# Mutating a minibinder against a YozE SAM-like protein

The target is a YozE SAM-like domain-containing protein from Sphingomonadaceae.

Target sequence: MQTEDQYVETRPAFGAWLLKQRDRGDWVEGIADAARADRTFPRDGDTEAVRKRLREMGADGDAFAALEDAELDWMSY

Starting binder: SLRRRGRRIKRYVEAGDFAAARAEILPLKDDPSAETIRVIKDATRPKRSAGPGSPQQAFRLLVIREILKPLLLARLAAQ

Co-folded model of the target and the binder:
């Protein structure tokens, strides 16, 4: 089994990071699942682009709250 | 200890005693160490099964805005 010591000098774009969130057990998992199902999701988008897309999809207030939590995790990545 | 405090916070959050949870978190508000941030994040994280509008989700958002985000910004500024 290869050790995944993949050195990353920069943080991925927020959209790309969110699409990789799996098996979390928390509310961020739900918006990540929705993002993967969205063919027009901004995969290279920043936090504002992702927020705009959630708004376009009719996401509710809980989804936007979960997004704030995801942004916090991404900022500390 | 910080580990023991984290367990108390988590227990209070699960029980819906947010006043007690907040009282345990407030002494940490000026400690931007990675361990403190992790303890608060882990202790207040809402489960996916909590459902929309749960009190734990509302409390998490308050902790993010008032405690965790300021701590993370302070930590980044200290580097």
């Amino acid at each position: 089994m290869q050790t995944e010591d993949q050195y990353v000098e920069t943080r991925p774009a927020f959209g790309a990071w969110l699409l990789k969130q799996r098996d979390r057990g928390d509310w961020v998992e739900g918006i990540a699942d929705a993002a993967r199902a969205d063919r027009t999701f901004p995969r290279d988008g920043d936090t504002e682009a992702v927020r705009k897309r959630l708004r376009e999809m009719g996401a509710d207030g809980d989804a936007f709250a979960a997004l704030e939590d995801a942004e916090l995790d991404w900022m500390s990545y | 200890s910080l580990r023991r405090r984290g367990r108390r916070i988590k227990r209070y959050v699960e029980a819906g005693d947010f006043a007690a949870a907040r009282a345990e978190i407030l002494p940490l508000k000026d400690d931007p160490s990675a361990e403190t941030i992790r303890v608060i994040k882990d202790a207040t994280r809402p489960k996916r099964s909590a459902g929309p509008g749960s009190p734990q989700q509302a409390f998490r958002l308050l902790v993010i805005r008032e405690i965790l985000k300021p701590l993370l910004l302070a930590r980044l500024a200290a580097q």

All structures here are predicted, and every judgment about binding is computed from their interfaces rather than measured.

## The binder's loop and the start of helix 4

What happens when the binder's loop takes the mutation P52->I? Predicted binding is greatly reduced. P52 only grazes the target's D62, yet with isoleucine there the model cannot place the binder with confidence. So faint a contact does not explain the loss. Proline restricts the backbone and may help hold this loop in shape. The starting design remains the incumbent.

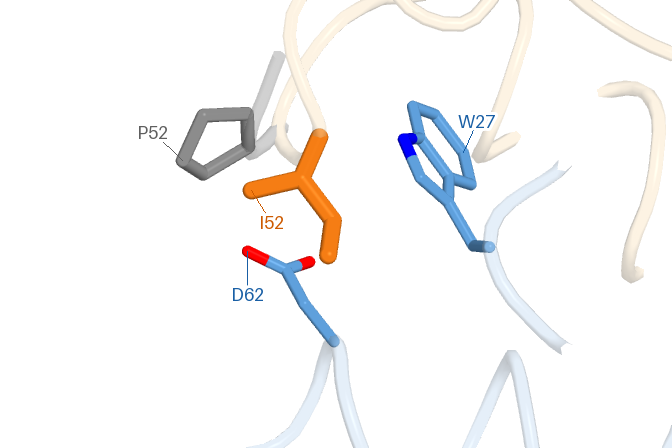
P52->I is shown near target W27 and D62, with the old side chain in gray, the new one in orange and the target's residues in blue. Each close-up shows one of several predicted models, with close polar atoms joined by dashes; only those that persist from model to model count as bonds in the text.

Does R48->K, in the same loop, make a difference? Predicted binding is essentially unchanged, and the incumbent keeps its arginine. Both side chains lie against the target's D26 and E29 and form salt bridges with its E29 and D33. The backbone hydrogen bond to target G25 survives, and lysine also rests against that glycine. This acidic patch appears to accept either long, positive side chain.

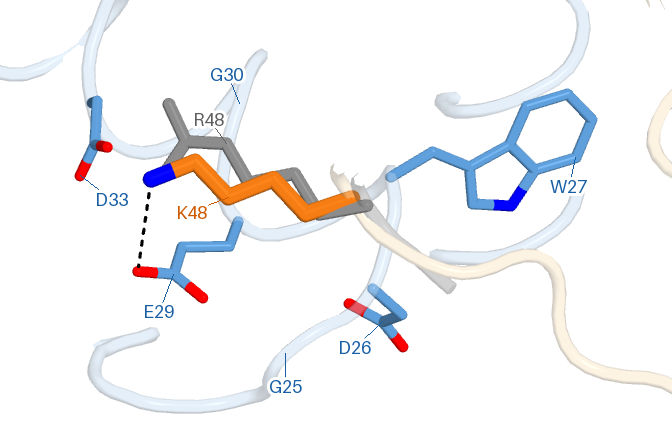
R48->K is shown with target G25, D26, W27, E29, G30 and D33.

And what of the nearby loop mutation R45->N? This candidate is predicted to bind about as well as the incumbent, so R45 stays. Arginine leans on the target's D26, and asparagine keeps that contact while adding a hydrogen bond to it. A short, neutral amide seems adequate here, although its new bond brings no evident advantage.

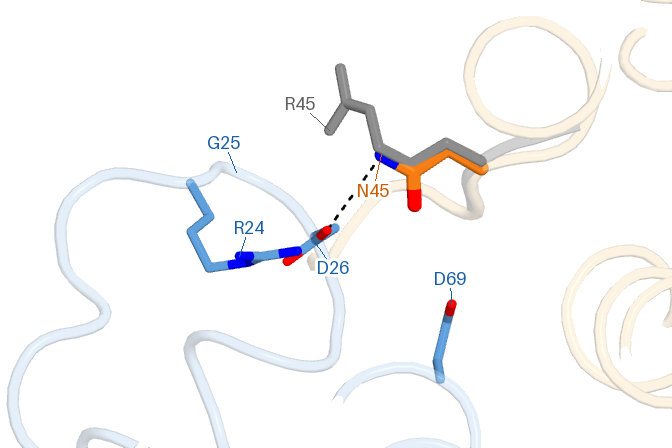
R45->N appears beside target R24, G25, D26 and D69.

Moving onto the binder's helix 4, how does Q57->R fare? It is predicted to bind far better and becomes the incumbent. Glutamine sits against the target's W27. Arginine preserves that contact and also reaches target D62, touching it and forming a salt bridge. The gain plausibly comes from a side chain that can lie along an aromatic ring while delivering a positive charge to a neighbouring acid.

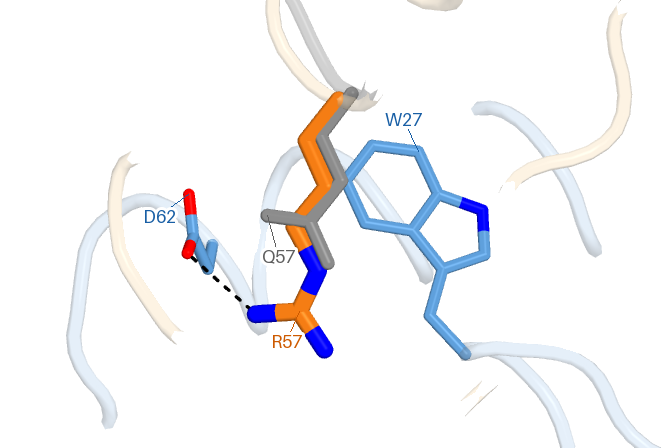
Q57->R is drawn with target W27 and D62.

What if the loop mutation K47->L is combined with R57->K? By the model, this candidate is much less likely to bind. In the incumbent, K47 only brushes target G25, D26 and W27, while R57 engages W27 and D62. The candidate yields no reliable arrangement of the complex, so there are no new contacts to inspect. Because the mutations arrive together, this result cannot assign the loss to either, and the pair is set aside.

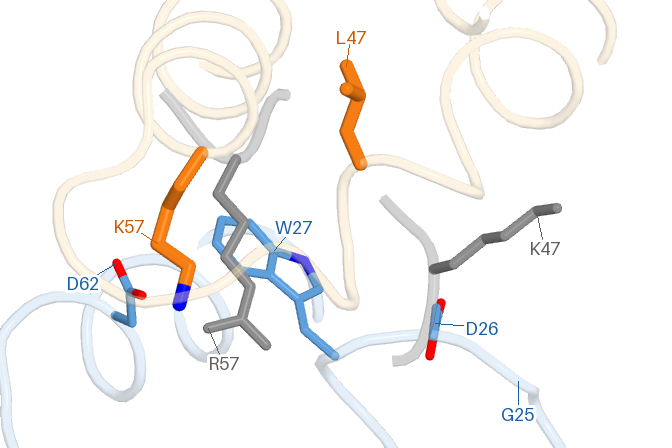
K47->L and R57->K are laid onto the incumbent's pose, beside target G25, D26, W27 and D62.

## Helix 4 along the target's helical face

Farther along helix 4, what does L68->M do? The modelled interface deteriorates, and leucine is retained. Either residue contacts the target's L72, but with methionine the binder's R57 no longer nestles against target D62. Branched leucine may fit this spot more firmly than flexible methionine, though the contacts do not show how the change would reach position 57.

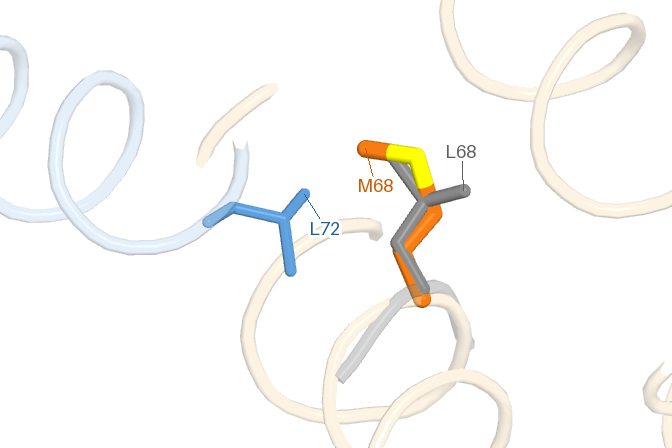
The binder's L68->M is shown against target L72.

How about L72->V, a turn farther along the binder's helix? Predicted binding is improved, and the new incumbent carries V72 along with R57. Like the leucine it replaces, valine touches the target's L72 and M75. In addition, the binder's I64 now meets target L72. One reading is that the smaller hydrophobic side chain lets the helix settle more closely against the target.

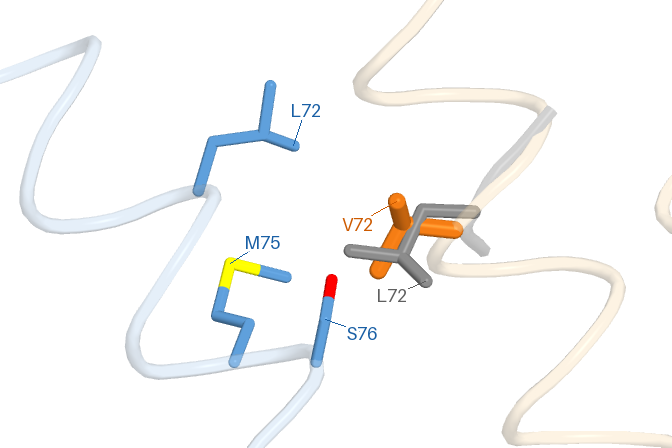
The binder's L72->V is shown with target L72, M75 and S76.

What follows from R65->L, in the middle of the same helix? The candidate is predicted to bind worse and is not kept. R65 forms a salt bridge with the target's E68, whereas leucine finds no lasting partner on the target. The binder's K69 pairs with E68 instead, but this apparently does not make up for the arginine.

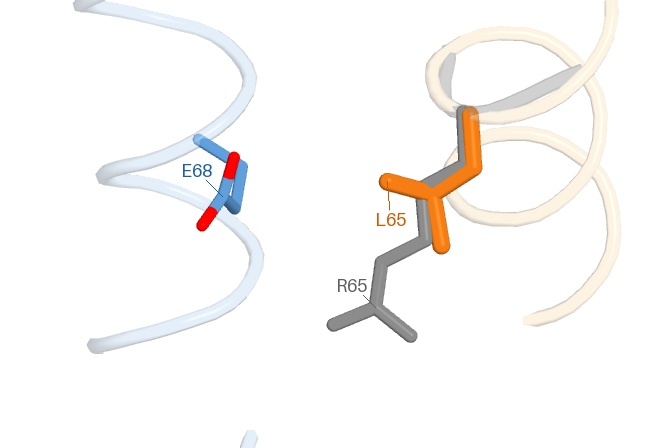
R65->L is drawn beside target E68.

Suppose the mutation is R65->K instead: what then? Predicted binding falls sharply, and the incumbent stands. Lysine still forms the salt bridge with target E68, so the contacts do not account for the loss. Arginine's broad guanidinium group offers a reach and hydrogen-bonding geometry that lysine's amine lacks, which may matter here. The exchange that is harmless at binder position 48 is costly at 65.

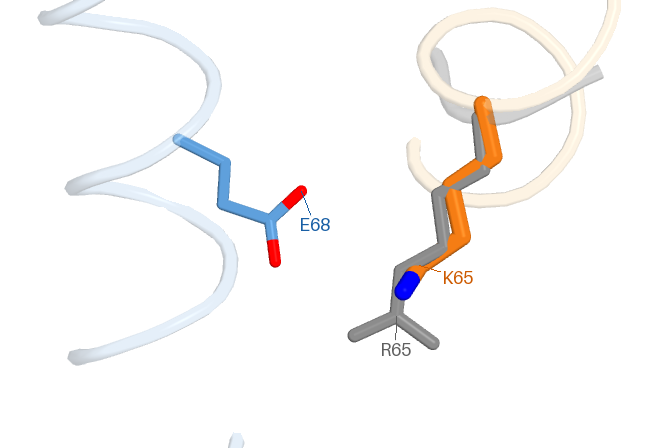
R65->K is drawn beside target E68.

Toward the end of helix 4, how does the model respond to L73->A? It finds the candidate less likely to bind, so L73 stays. Leucine rests on the target's M75, while alanine makes no consistent contact with the target. The likely cost is lost hydrophobic packing. Binder K69 again gains a salt bridge with target E68, and again this fails to rescue the candidate.

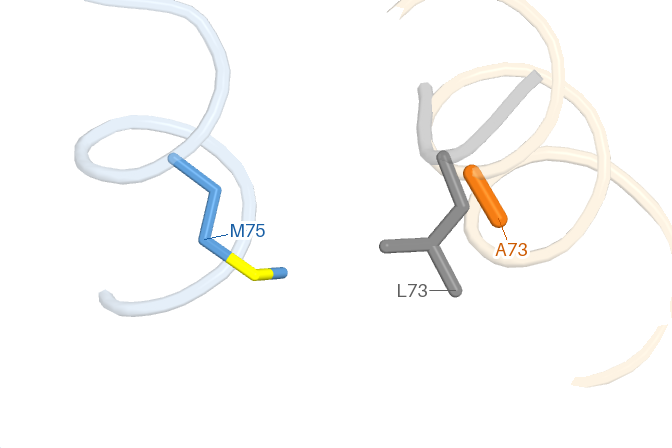
L73->A appears next to target M75.

Back in the middle of the helix, where does R65->Q leave the design? It is predicted to destabilize the complex greatly and is dropped. Glutamine is polar but uncharged, and the salt bridge with target E68 dwindles to a glancing touch. Lost charge cannot be the whole story at this position, since lysine also does badly and leucine suffers less. The pattern suggests a preference for arginine itself.

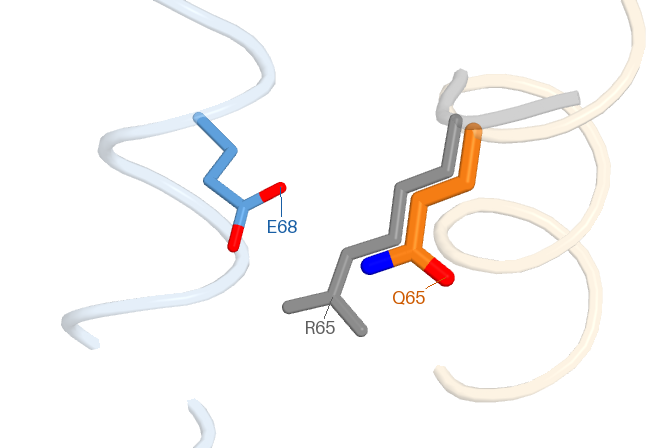
R65->Q is shown with target E68.

## Across the loop and helix 4

What comes of pairing R45->K in the loop with L73->Y in helix 4? Predicted binding is reduced, and neither mutation is carried forward. In the current incumbent, R45 lies against target D26 and forms a salt bridge with it, while sitting near the like charge of target R24. Lysine avoids that close approach and still touches D26, but loses the bridge.

At the other site, tyrosine maintains the contact with target M75, but the binder's V72 loses its own, and binder K69 pairs with target E68. The missing bridge or the bulky ring could be responsible, and this candidate does not separate them.

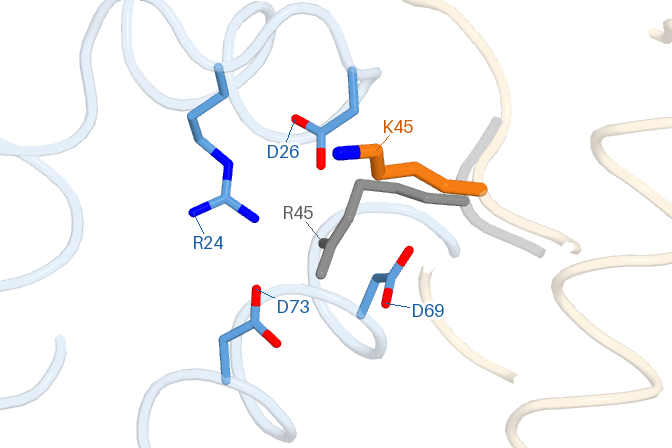
R45->K is shown among target R24, D26, D69 and D73.

How does helix 4 respond to L61->F? The candidate is predicted to bind worse, leaving leucine in place. Both residues lie against the target's A65 and E68, but with phenylalanine the salt bridge between binder R65 and target E68 disappears. The larger ring may disturb that pairing. A mutation can keep its own contacts while costing a neighbour one.

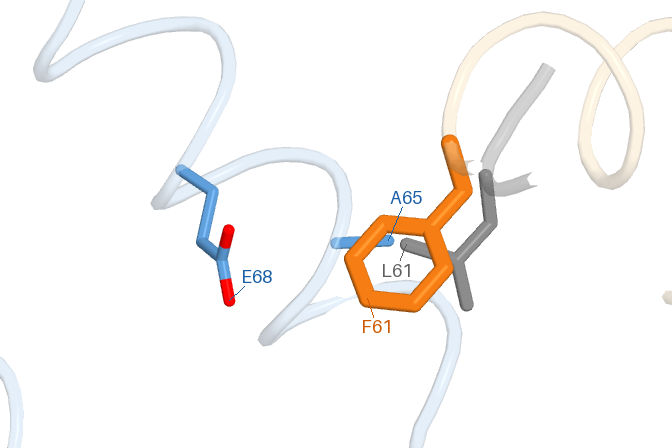
L61->F is drawn with target A65 and E68.

What is the result of K47->M in the loop together with R57->K in helix 4? The modelled interface improves, and both mutations join V72 in the new incumbent. M47, like the lysine before it, only skims target G25, D26 and W27. K57 keeps the contact with target W27 and the salt bridge with D62, and it also fits closely against D62, which R57 does not do in the outgoing incumbent.

That closer fit may help, but neither mutation is tested alone. The earlier candidate with K57 differs in having leucine at binder positions 47 and 72. Lysine at 57 is therefore acceptable in at least one setting, and the contacts leave the gap between these candidates unexplained.

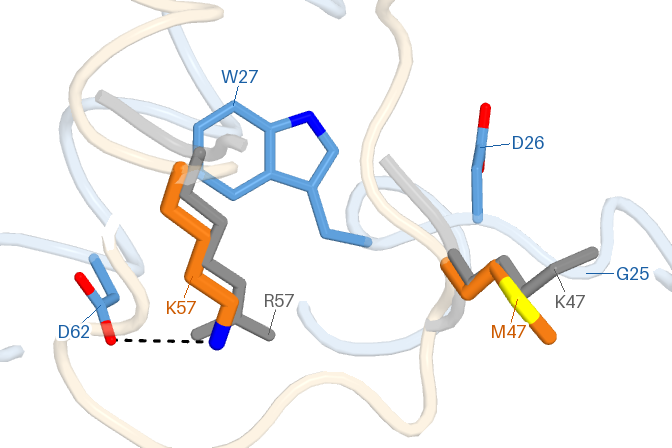
K47->M and R57->K are shown with target G25, D26, W27 and D62.

What does R65->P do to this incumbent? It makes binding much less likely, by the model, and is rejected. Proline loses the salt bridge with target E68 and has no stable target contact of its own. Elsewhere, binder K41 parts from target L72, binder G53 loses its backbone hydrogen bond to target D62, and binder L61 leaves target E68. Proline cannot donate a helical backbone hydrogen bond, so distortion of helix 4 could explain these scattered losses.

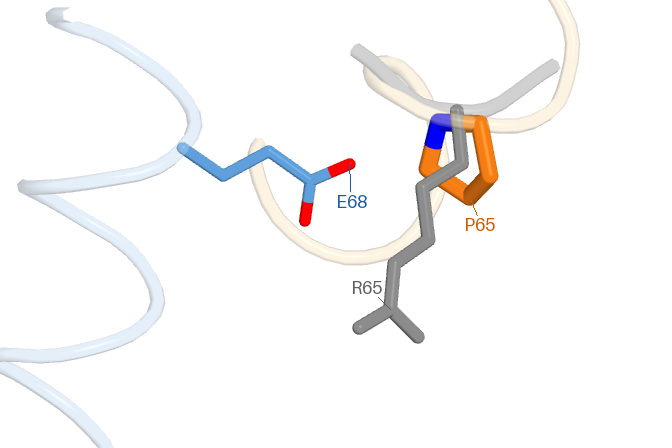
R65->P appears beside target E68.

And how does R60->A, earlier in that helix, turn out? The modelled interface deteriorates severely, so R60 stays. Arginine lies against target W27 and forms a salt bridge with target D69, while alanine holds on to neither. Binder R48 picks up both partners, but binder K41 loses touch with target L72, binder R45 stops resting on target D26, and the backbone hydrogen bond between binder P46 and target W27 is lost. R60 probably helps organize the interface by spanning these two parts of the target.

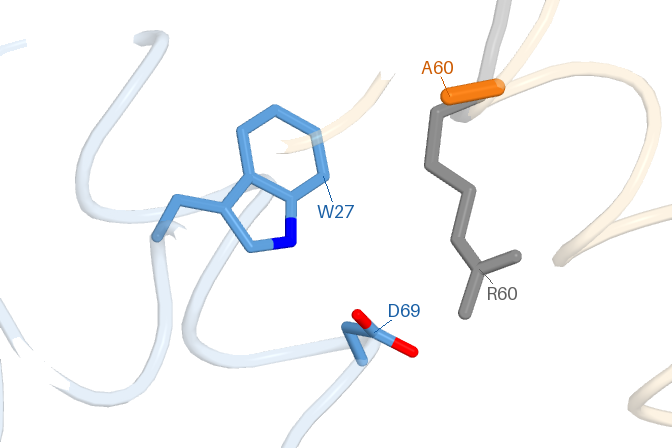
R60->A is shown with target W27 and D69.

## The whole interface

The best design overall carries K47->M, Q57->K and L72->V relative to the start. It is predicted to bind far better than the starting binder, and its interface is modelled with confidence.

Its sequence is: SLRRRGRRIKRYVEAGDFAAARAEILPLKDDPSAETIRVIKDATRPMRSAGPGSPQKAFRLLVIREILKPLVLARLAAQ

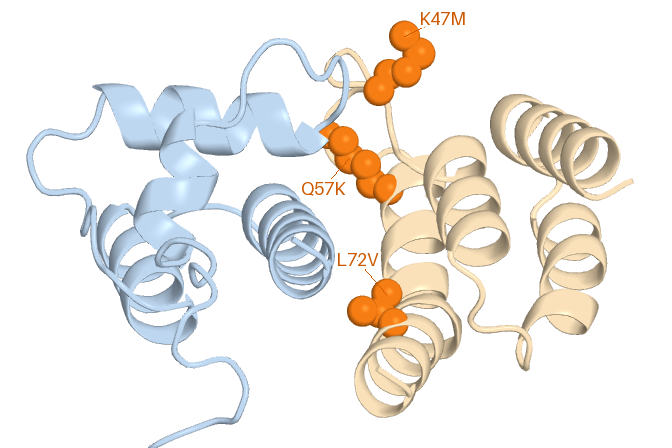
The whole final complex is shown with the target in pale blue, the binder in pale orange and the side chains that differ from the start as orange spheres.

What, then, does this target want from a binder? The predictions favor long, positive side chains facing its acids. Binder position 57 does well with arginine or, in the final setting, lysine, touching target W27 and pairing with D62. Arginine is favored at 60, between target W27 and D69, and at 65, opposite target E68. Either arginine or lysine serves at 48, against target E29 and D33. Position 45 tolerates asparagine in the starting design, although in the final one its arginine pairs with target D26, D69 and D73.

Along helix 4, the predictions favor medium-sized, branched hydrophobic residues: binder L61 against target A65 and E68, binder L68 and V72 against target L72, and binder L73 against target M75. They disfavor phenylalanine at 61, methionine at 68, alanine at 60 or 73, and isoleucine in place of the loop's P52. They also disfavor every replacement tried for R65, including lysine, which keeps both the charge and the salt bridge.